Student: What does the starting design look like, and how does it sit on its target?

Tutor: It is a 67-residue minibinder against the chemotaxis protein CheW from Salinarchaeum. All structures and binding outcomes here are computed, not measured.

Target: MGDPGGAGASGIDVLPLHVGEGTYAVKLDRVATVLRTGVLDDVEHGTVIDLAEHTIEIAAAATLLGERSTEESAVVVFHGKGTNGHVPGWLVTDVGDPTAIEEVKPTVGSIRHVRGKVLLDDESVVLVDPIRIHRQ

Starting binder: MRRITIDPDSPLVKAFLDAFFNGDVSYAEIYLNPEDGRVERFTFSTRDPEYRELFERIAEELRRRRQ

In silico complex, binder last:
């Protein structure tokens, strides 16, 4: 099999997100960049970061996803606009490596802002729509 | 409410940041210096040869400044 196609075949890349003790995934094409720094000790839910001419509104992913907060090590910056019209950024425990996945499996029932499940290192994790969750 | 300002230290670094925020590249991680917040280094993945050439030049400039 080597024919790239739409979602669910080969050709979807995801970024694993570690949020507290949970693992989630987002589509890589929704990610503008990842910021890593010890300066993040001053960053919390509601923080605004001005990076050059870009204003990033920070949300703690643990708060948005209902996870218990732990030491955060990264901010994932997404394309799009957050609740205040600024660039959305998620403070997360950690970020995994971009991973190509073969398919997105549907979830049972209707779960808001969940796009399905994907298999990462033999673990089934939830693929989420970060902008809809950020703006909810 | 906390507000943190991180300024680029050159027009090339600013153009580099704009490329990521405008969606012109595939993926990047940006490592900020923990003491002053300036861009220390980055990793990137792009299939656009013009962006690859630009980013390699910026990476070389960042290495030169640290020497």
């Amino acid at each position: 099999m080597g024919d790239p196609g739409g979602a669910g075949a080969s050709g979807i890349d995801v970024l694993p997100l570690h949020v507290g003790e949970g693992t989630y995934a987002v589509k890589l094409d929704r990610v503008a960049t990842v910021l890593r720094t010890g300066v993040l000790d001053d960053v919390e839910h509601g923080t605004v970061i001005d990076l050059a001419e870009h204003t990033i509104e920070i949300a703690a992913a643990a708060t948005l996803l209902g996870e218990r907060s732990t030491e955060e090590s990264a901010v994932v910056v997404f394309h799009g606009k957050g609740t205040n019209g600024h660039v959305p950024g998620w403070l997360v425990t950690d970020v995994g490596d971009p991973t190509a996945i073969e398919e997105v499996k549907p979830t049972v029932g209707s779960i808001r802002h969940v796009r399905g499940k994907v298999l990462l290192d033999d673990e089934s994790v939830v693929l989420v729509d970060p902008i809809r969750i950020h703006r909810q | 409410m906390r507000r943190i300002t991180i300024d680029p230290d050159s027009p090339l670094v600013k153009a580099f940041l704009d490329a990521f925020f405008n969606g012109d590249v595939s993926y990047a991680e940006i490592y900020l210096n923990p003491e002053d917040g300036r861009v220390e280094r980055f990793t990137f993945s792009t299939r656009d040869p013009e962006y690859r050439e630009l980013f390699e030049r910026i990476a070389e400039e960042l290495r030169r400044r640290r020497q």

The binder's first strand and the loop before it pair through backbone hydrogen bonds with target Val48 to Ala52. Its second strand pairs with target Val34 and Arg36. Its first helix lays Leu17, Phe20 and Phe21 against a largely nonpolar surface around target Leu51 and Thr33. This design is our current lead.

Student: Does P8A confer improved recognition of the target?

Tutor: No, predicted recognition is unaffected. Binder loop residue Pro8 rests against target Ala52, which alanine only grazes, and binder Arg2 loses its salt bridge to target Glu44. Neither contact seems essential, and the lead stays.

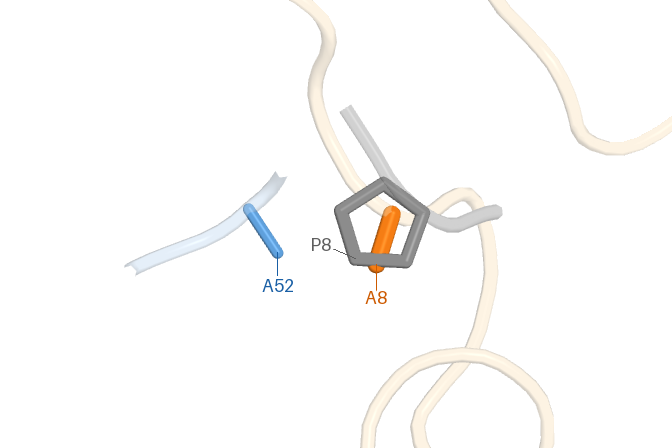
P8A beside target Ala52, with the old side chain gray, the new one orange and target residues blue. The close-ups each come from a single predicted structure, whose polar contacts are dashed; the description keeps to bonds found in a majority of the models.

Student: Does E29D weaken the interaction?

Tutor: No, the modelled interaction is essentially unchanged, so the lead keeps Glu29. On the binder's second strand, the shorter aspartate still touches target Val34 and forms the salt bridge with Arg36. Either acid appears able to reach.

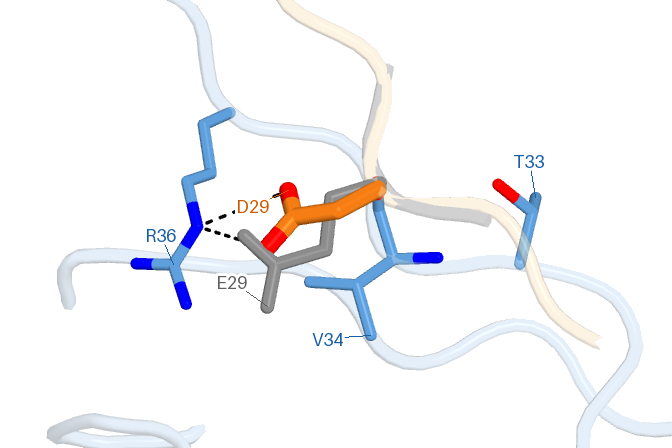
E29D with target Thr33, Val34 and Arg36.

Student: Is the design with M1P and R2P a stronger binder than the current lead?

Tutor: No, it is predicted to be equivalent, and neither mutation is kept. The binder's first residue shifts from target Val48 to Gly46. Pro2 gives up arginine's bonds to target Asp42 and Glu44 but keeps the backbone hydrogen bond with Val48, suggesting that these terminal side chains matter little.

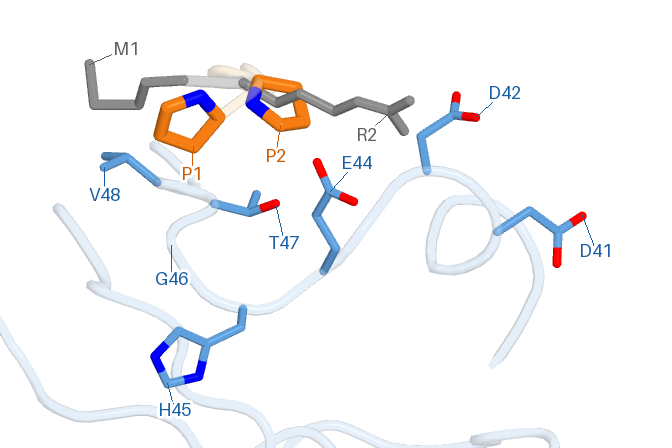
M1P and R2P near target Asp42, Glu44, Gly46, Thr47 and Val48.

Student: Does I30V improve recognition?

Tutor: No, computed recognition is about the same, and Ile30 stays. Valine no longer reaches target Thr33, but it keeps the contact with Leu35 and the backbone pairing with Val34 and Arg36. Both side chains are nonpolar and beta-branched, which suits the binder's strand.

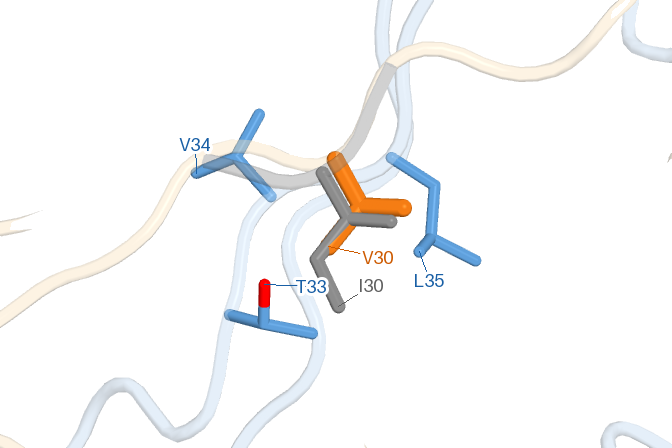
I30V with target Thr33, Val34 and Leu35.

Student: Does L17I weaken the interaction?

Tutor: No, the interaction is predicted to tighten, and this design becomes the current lead. Both residues reach from the binder's helix to target Leu51. Binder Phe21 gains contact with target Thr33, while Arg2 loses its salt bridge, but both changes also appear in neutral designs. Isoleucine may simply fit better; the contacts don't settle it.

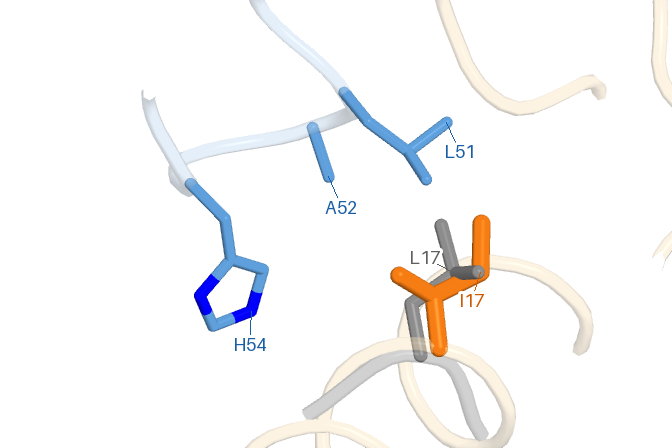
L17I with target Leu51, Ala52 and His54.

Student: Is A28Q a stronger binder than the current lead?

Tutor: No, it is expected to be weaker, so Ala28 stays. Alanine's backbone, in the binder's second strand, hydrogen-bonds to target Thr33. Glutamine loses that bond, lying against Thr33 and bonding to the backbone of target Ala32 instead. The longer side chain may be too bulky where the strands meet.

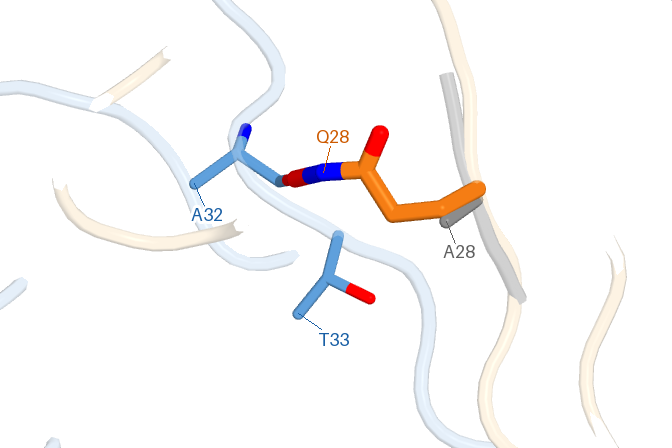
A28Q beside target Ala32 and Thr33.

Student: Do I17V and G23P together improve recognition?

Tutor: No, predicted recognition worsens, and both are dropped. Val17 still meets target Leu51, and the binder's loop, with proline replacing glycine, now leans on target His79. However, binder Phe21 loses touch with target Thr33 and Ile56. A smaller residue at 17 or a stiffer loop could each shift the helix.

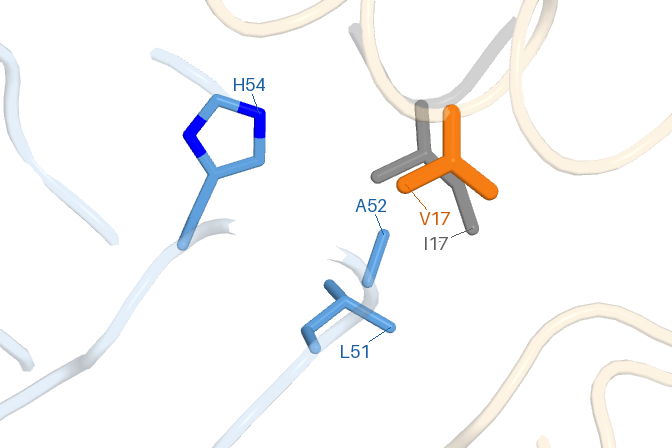
I17V with target Leu51, Ala52 and His54.

Student: Does F20I weaken the interaction?

Tutor: No, the modelled interaction tightens, and Ile20 joins the current lead. This position on the binder's helix touches target Thr33 before and after, so the contacts don't explain the gain. A compact nonpolar side chain may sit more easily there than an aromatic ring.

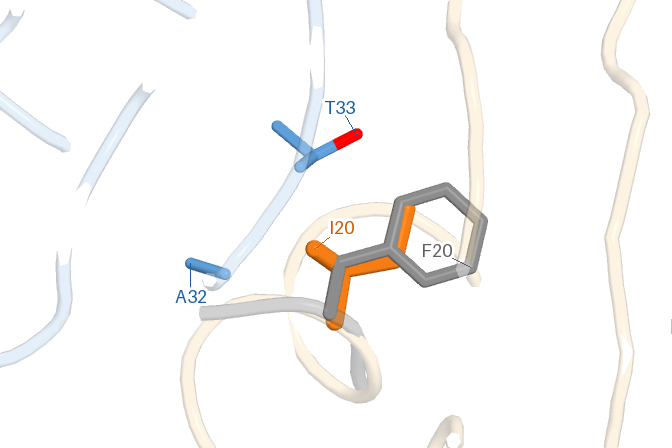
F20I beside target Ala32 and Thr33.

Student: Does R2K make a stronger binder than the current lead?

Tutor: No, the two are equivalent in the predictions, and Arg2 remains. Lysine preserves the positive charge and the hydrogen bonds to the backbones of target Asp42 and Val48. It loses contact with target Thr47, at no apparent cost.

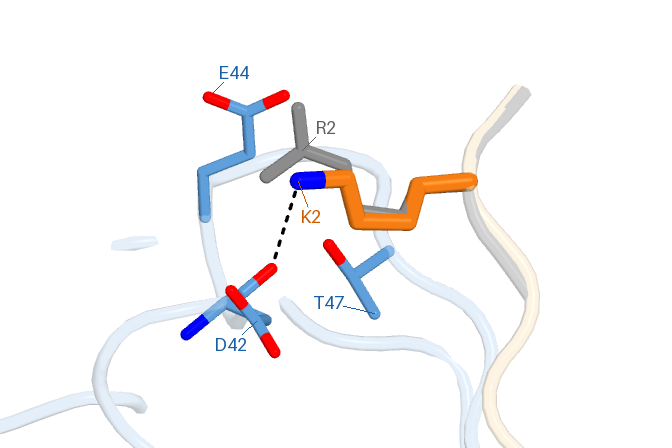
R2K with target Asp42, Glu44 and Thr47.

Student: Does I30Q confer improved recognition?

Tutor: No, computed recognition is far worse, so Ile30 stays. Glutamine keeps the backbone pairing and the contact with target Leu35, and even adds a hydrogen bond to target Thr33. Since valine is tolerated, the likely problem is a polar amide in a nonpolar site, where the new bond may not repay the cost of shedding water.

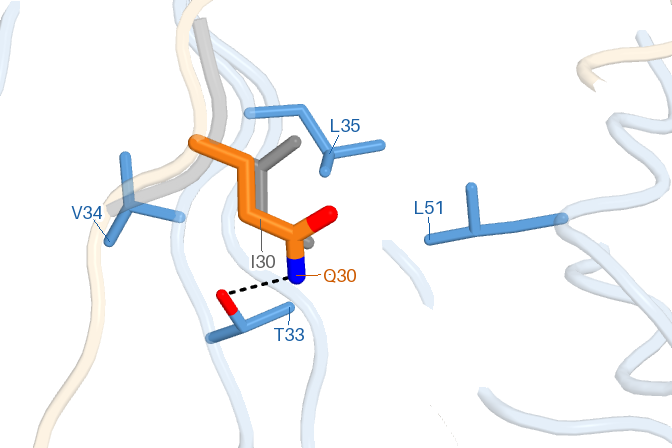
I30Q with target Thr33, Val34, Leu35 and Leu51.

Student: Does combining R2L with I30Q weaken the interaction?

Tutor: Yes, the predicted weakening is large, and the lead is unchanged. Gln30 makes the same contacts as before. Leu2 cannot offer arginine's hydrogen bond to target Asp42, and binder Ile4 also loses touch with Asp42. I30Q alone causes a large drop, so this says little about leucine, except that it brings no rescue.

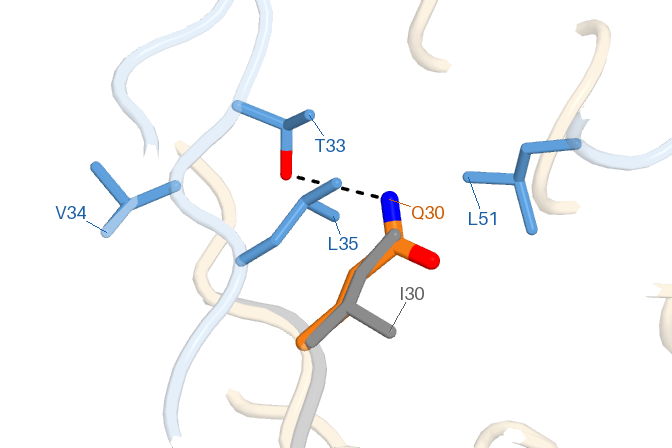
I30Q, in the design with R2L, near target Thr33, Val34, Leu35 and Leu51.

Student: Is the design with F21I and Y27I a stronger binder than the current lead?

Tutor: No, it is predicted to be far weaker and is set aside. Binder Phe21 spans target Leu51, His54, Ile56, Val77 and Val87; isoleucine retains only His54, adding a backbone hydrogen bond to His79. Binder Tyr27 covers target Leu15, Leu28, Val34 and Pro98; isoleucine reaches only Leu28. Both hydrophobic patches seem underfilled, though we cannot apportion the loss.

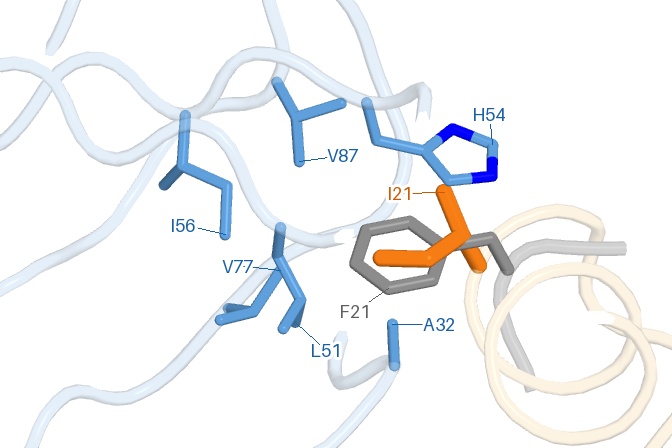
F21I with target Leu51, His54, Ile56, Val77 and Val87.

Student: Do D18L and E29R improve recognition?

Tutor: No, modelled recognition worsens sharply, and neither is kept. On the binder's helix, Leu18 touches target Glu53 but loses aspartate's hydrogen bond to His54. Arg29 bonds to the backbone of target Gly96, but replaces the salt bridge to Arg36 with two neighbouring positive charges. Binder Ile6 also loses its backbone bond to target Ala52. Repulsion is a plausible cause, but either mutation could contribute.

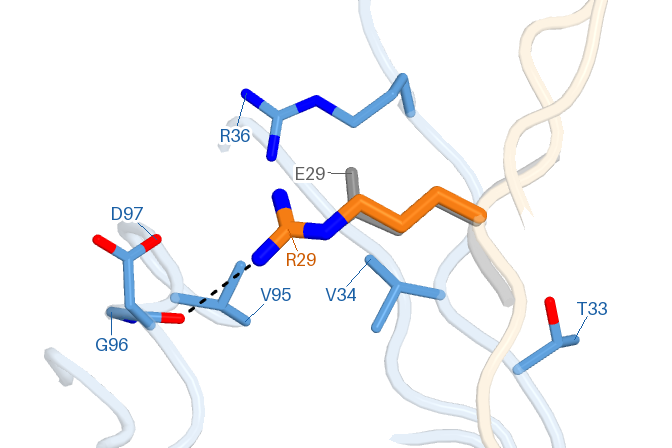
E29R with target Val34, Arg36 and Gly96.

Student: Do A28V and Y31F weaken the interaction?

Tutor: Yes, it is expected to weaken, so the lead stands. Phe31 lies against target Arg36 just as tyrosine does. Val28 keeps its bond to target Thr33 but loses the backbone pairing with Val34. That hints at crowding at binder position 28, although the missing tyrosine hydroxyl could also matter.

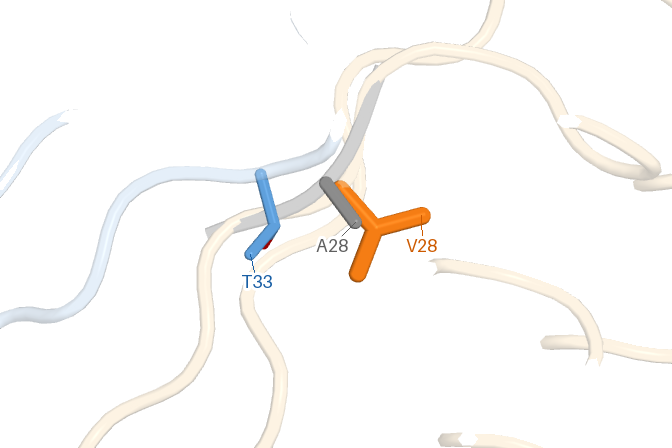
A28V beside target Thr33.

Student: Is E35D a stronger binder than the current lead?

Tutor: No, it is computed to be equivalent, and Glu35 stays. Neither acid in this binder loop makes lasting contact with the target. Binder Leu32 picks up a contact with target Val39, without evident benefit.

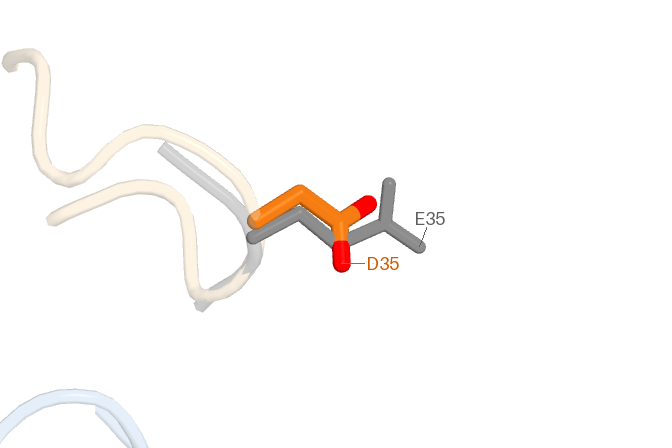
E35D, with no target residue close enough to be drawn.

Student: Does S26D confer improved recognition?

Tutor: Yes, predicted recognition improves, and this becomes the current lead. Ser26, on the binder's second strand, only brushes target Met1, and aspartate has no persistent partner. Binder Phe21 gains contact with target Ala32. The effect may be indirect, since the aspartate's own contacts don't explain it.

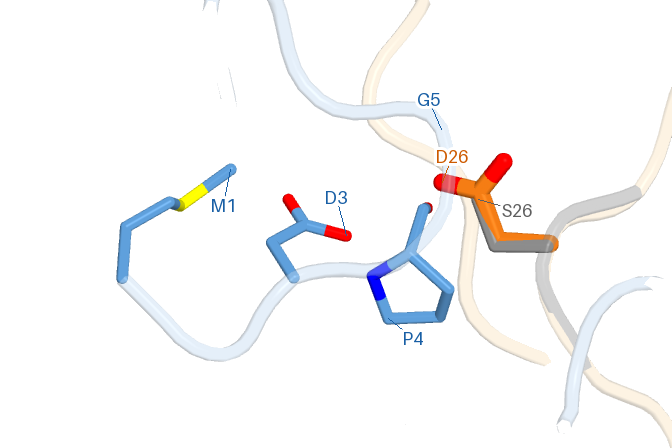
S26D near target Met1, Asp3, Pro4 and Gly5.

Student: Do F21L and Y31Q weaken the interaction?

Tutor: Yes, greatly in the predictions, and both are dropped. Leu21 holds on to target His54 but loses Ala32, Leu51, Val77 and Val87. Gln31 only skims target Arg36 and Thr37, whereas tyrosine rests firmly on Arg36. Again two of the binder's rings go together, so neither can take the blame alone.

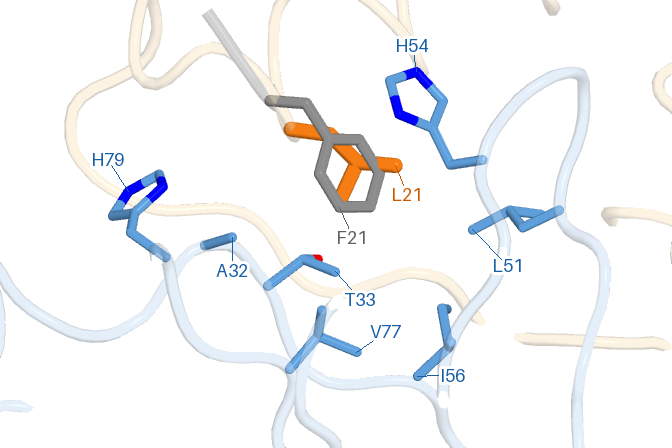
F21L with target Ala32, Leu51, His54 and Val77.

Student: Is Y31S a stronger binder than the current lead?

Tutor: No, it is predicted to be far weaker, so Tyr31 stays. Serine hardly reaches target Arg36. Other contacts rearrange, with binder Ile20 and Phe21 leaving target Ala32, and binder Ile6 leaving target Ile49. This single mutation shows that position 31 matters, probably because a broad ring can lie along arginine's long, charged side chain.

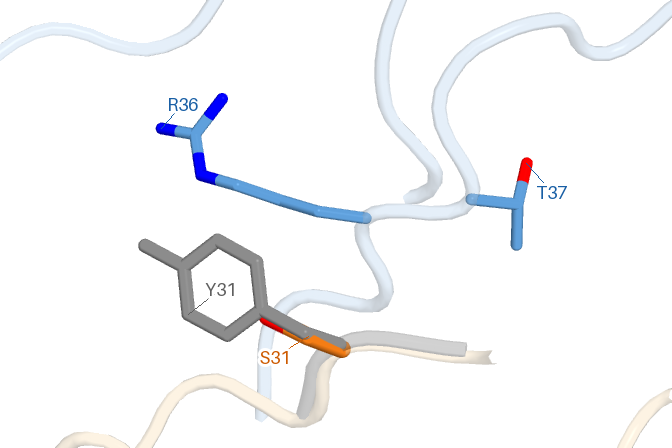
Y31S with target Arg36 and Thr37.

Student: Do A28S and N33S improve recognition?

Tutor: Yes, computed recognition improves, and both enter the current lead. Ser28 keeps alanine's backbone bonds to target Thr33 and Val34, and its small side chain adds a hydrogen bond to Thr33. Binder residue 33 just grazes target Gly38 either way. The new bond is the likelier explanation, but neither mutation is tested alone.

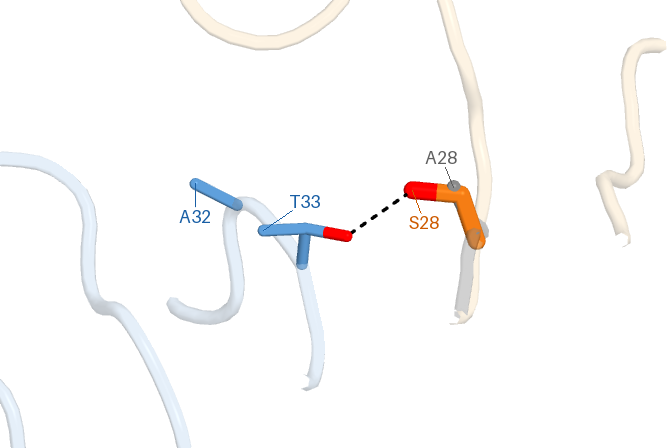
A28S beside target Ala32 and Thr33.

Student: Which design is best overall?

Tutor: That last one, carrying L17I, F20I, S26D, A28S and N33S. It is predicted to bind far better than the start, with a confidently modelled interface.

Final binder: MRRITIDPDSPLVKAFIDAIFNGDVDYSEIYLSPEDGRVERFTFSTRDPEYRELFERIAEELRRRRQ

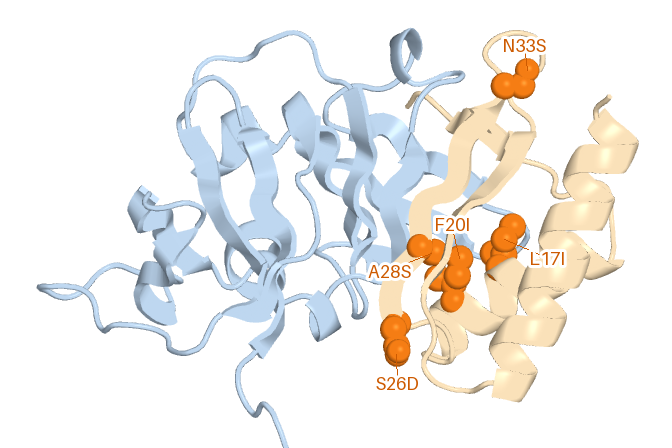
The final complex, with the target pale blue, the binder pale orange and the side chains that differ from the start as orange spheres.

Student: So what does this target want from a binder?

Tutor: The predictions favor backbone pairing along two target strands: binder residues 2, 4 and 6 against target Val48 to Ala52, and binder residues 28, 30 and 32 against target Val34 to Gly38. Position 28 seems to need a small side chain, alanine or serine. Position 30 needs a nonpolar one, isoleucine or valine, beside target Leu35.

They also favor isoleucine at binder positions 17 and 20, facing target Leu51 and Thr33, and an aromatic ring at 31 against target Arg36. Binder Phe21 and Tyr27 cover broad hydrophobic patches and look worth keeping, as do an acid at 29 opposite target Arg36 and Asp18 opposite target His54, though their removal is only seen in paired mutations. Aspartate at 26 helps for unclear reasons, while binder positions 1, 2, 8 and 35 look tolerant.

The predictions argue against glutamine at 30, bulk at 28 and shrinking the interface rings, and probably against a positive charge beside target Arg36.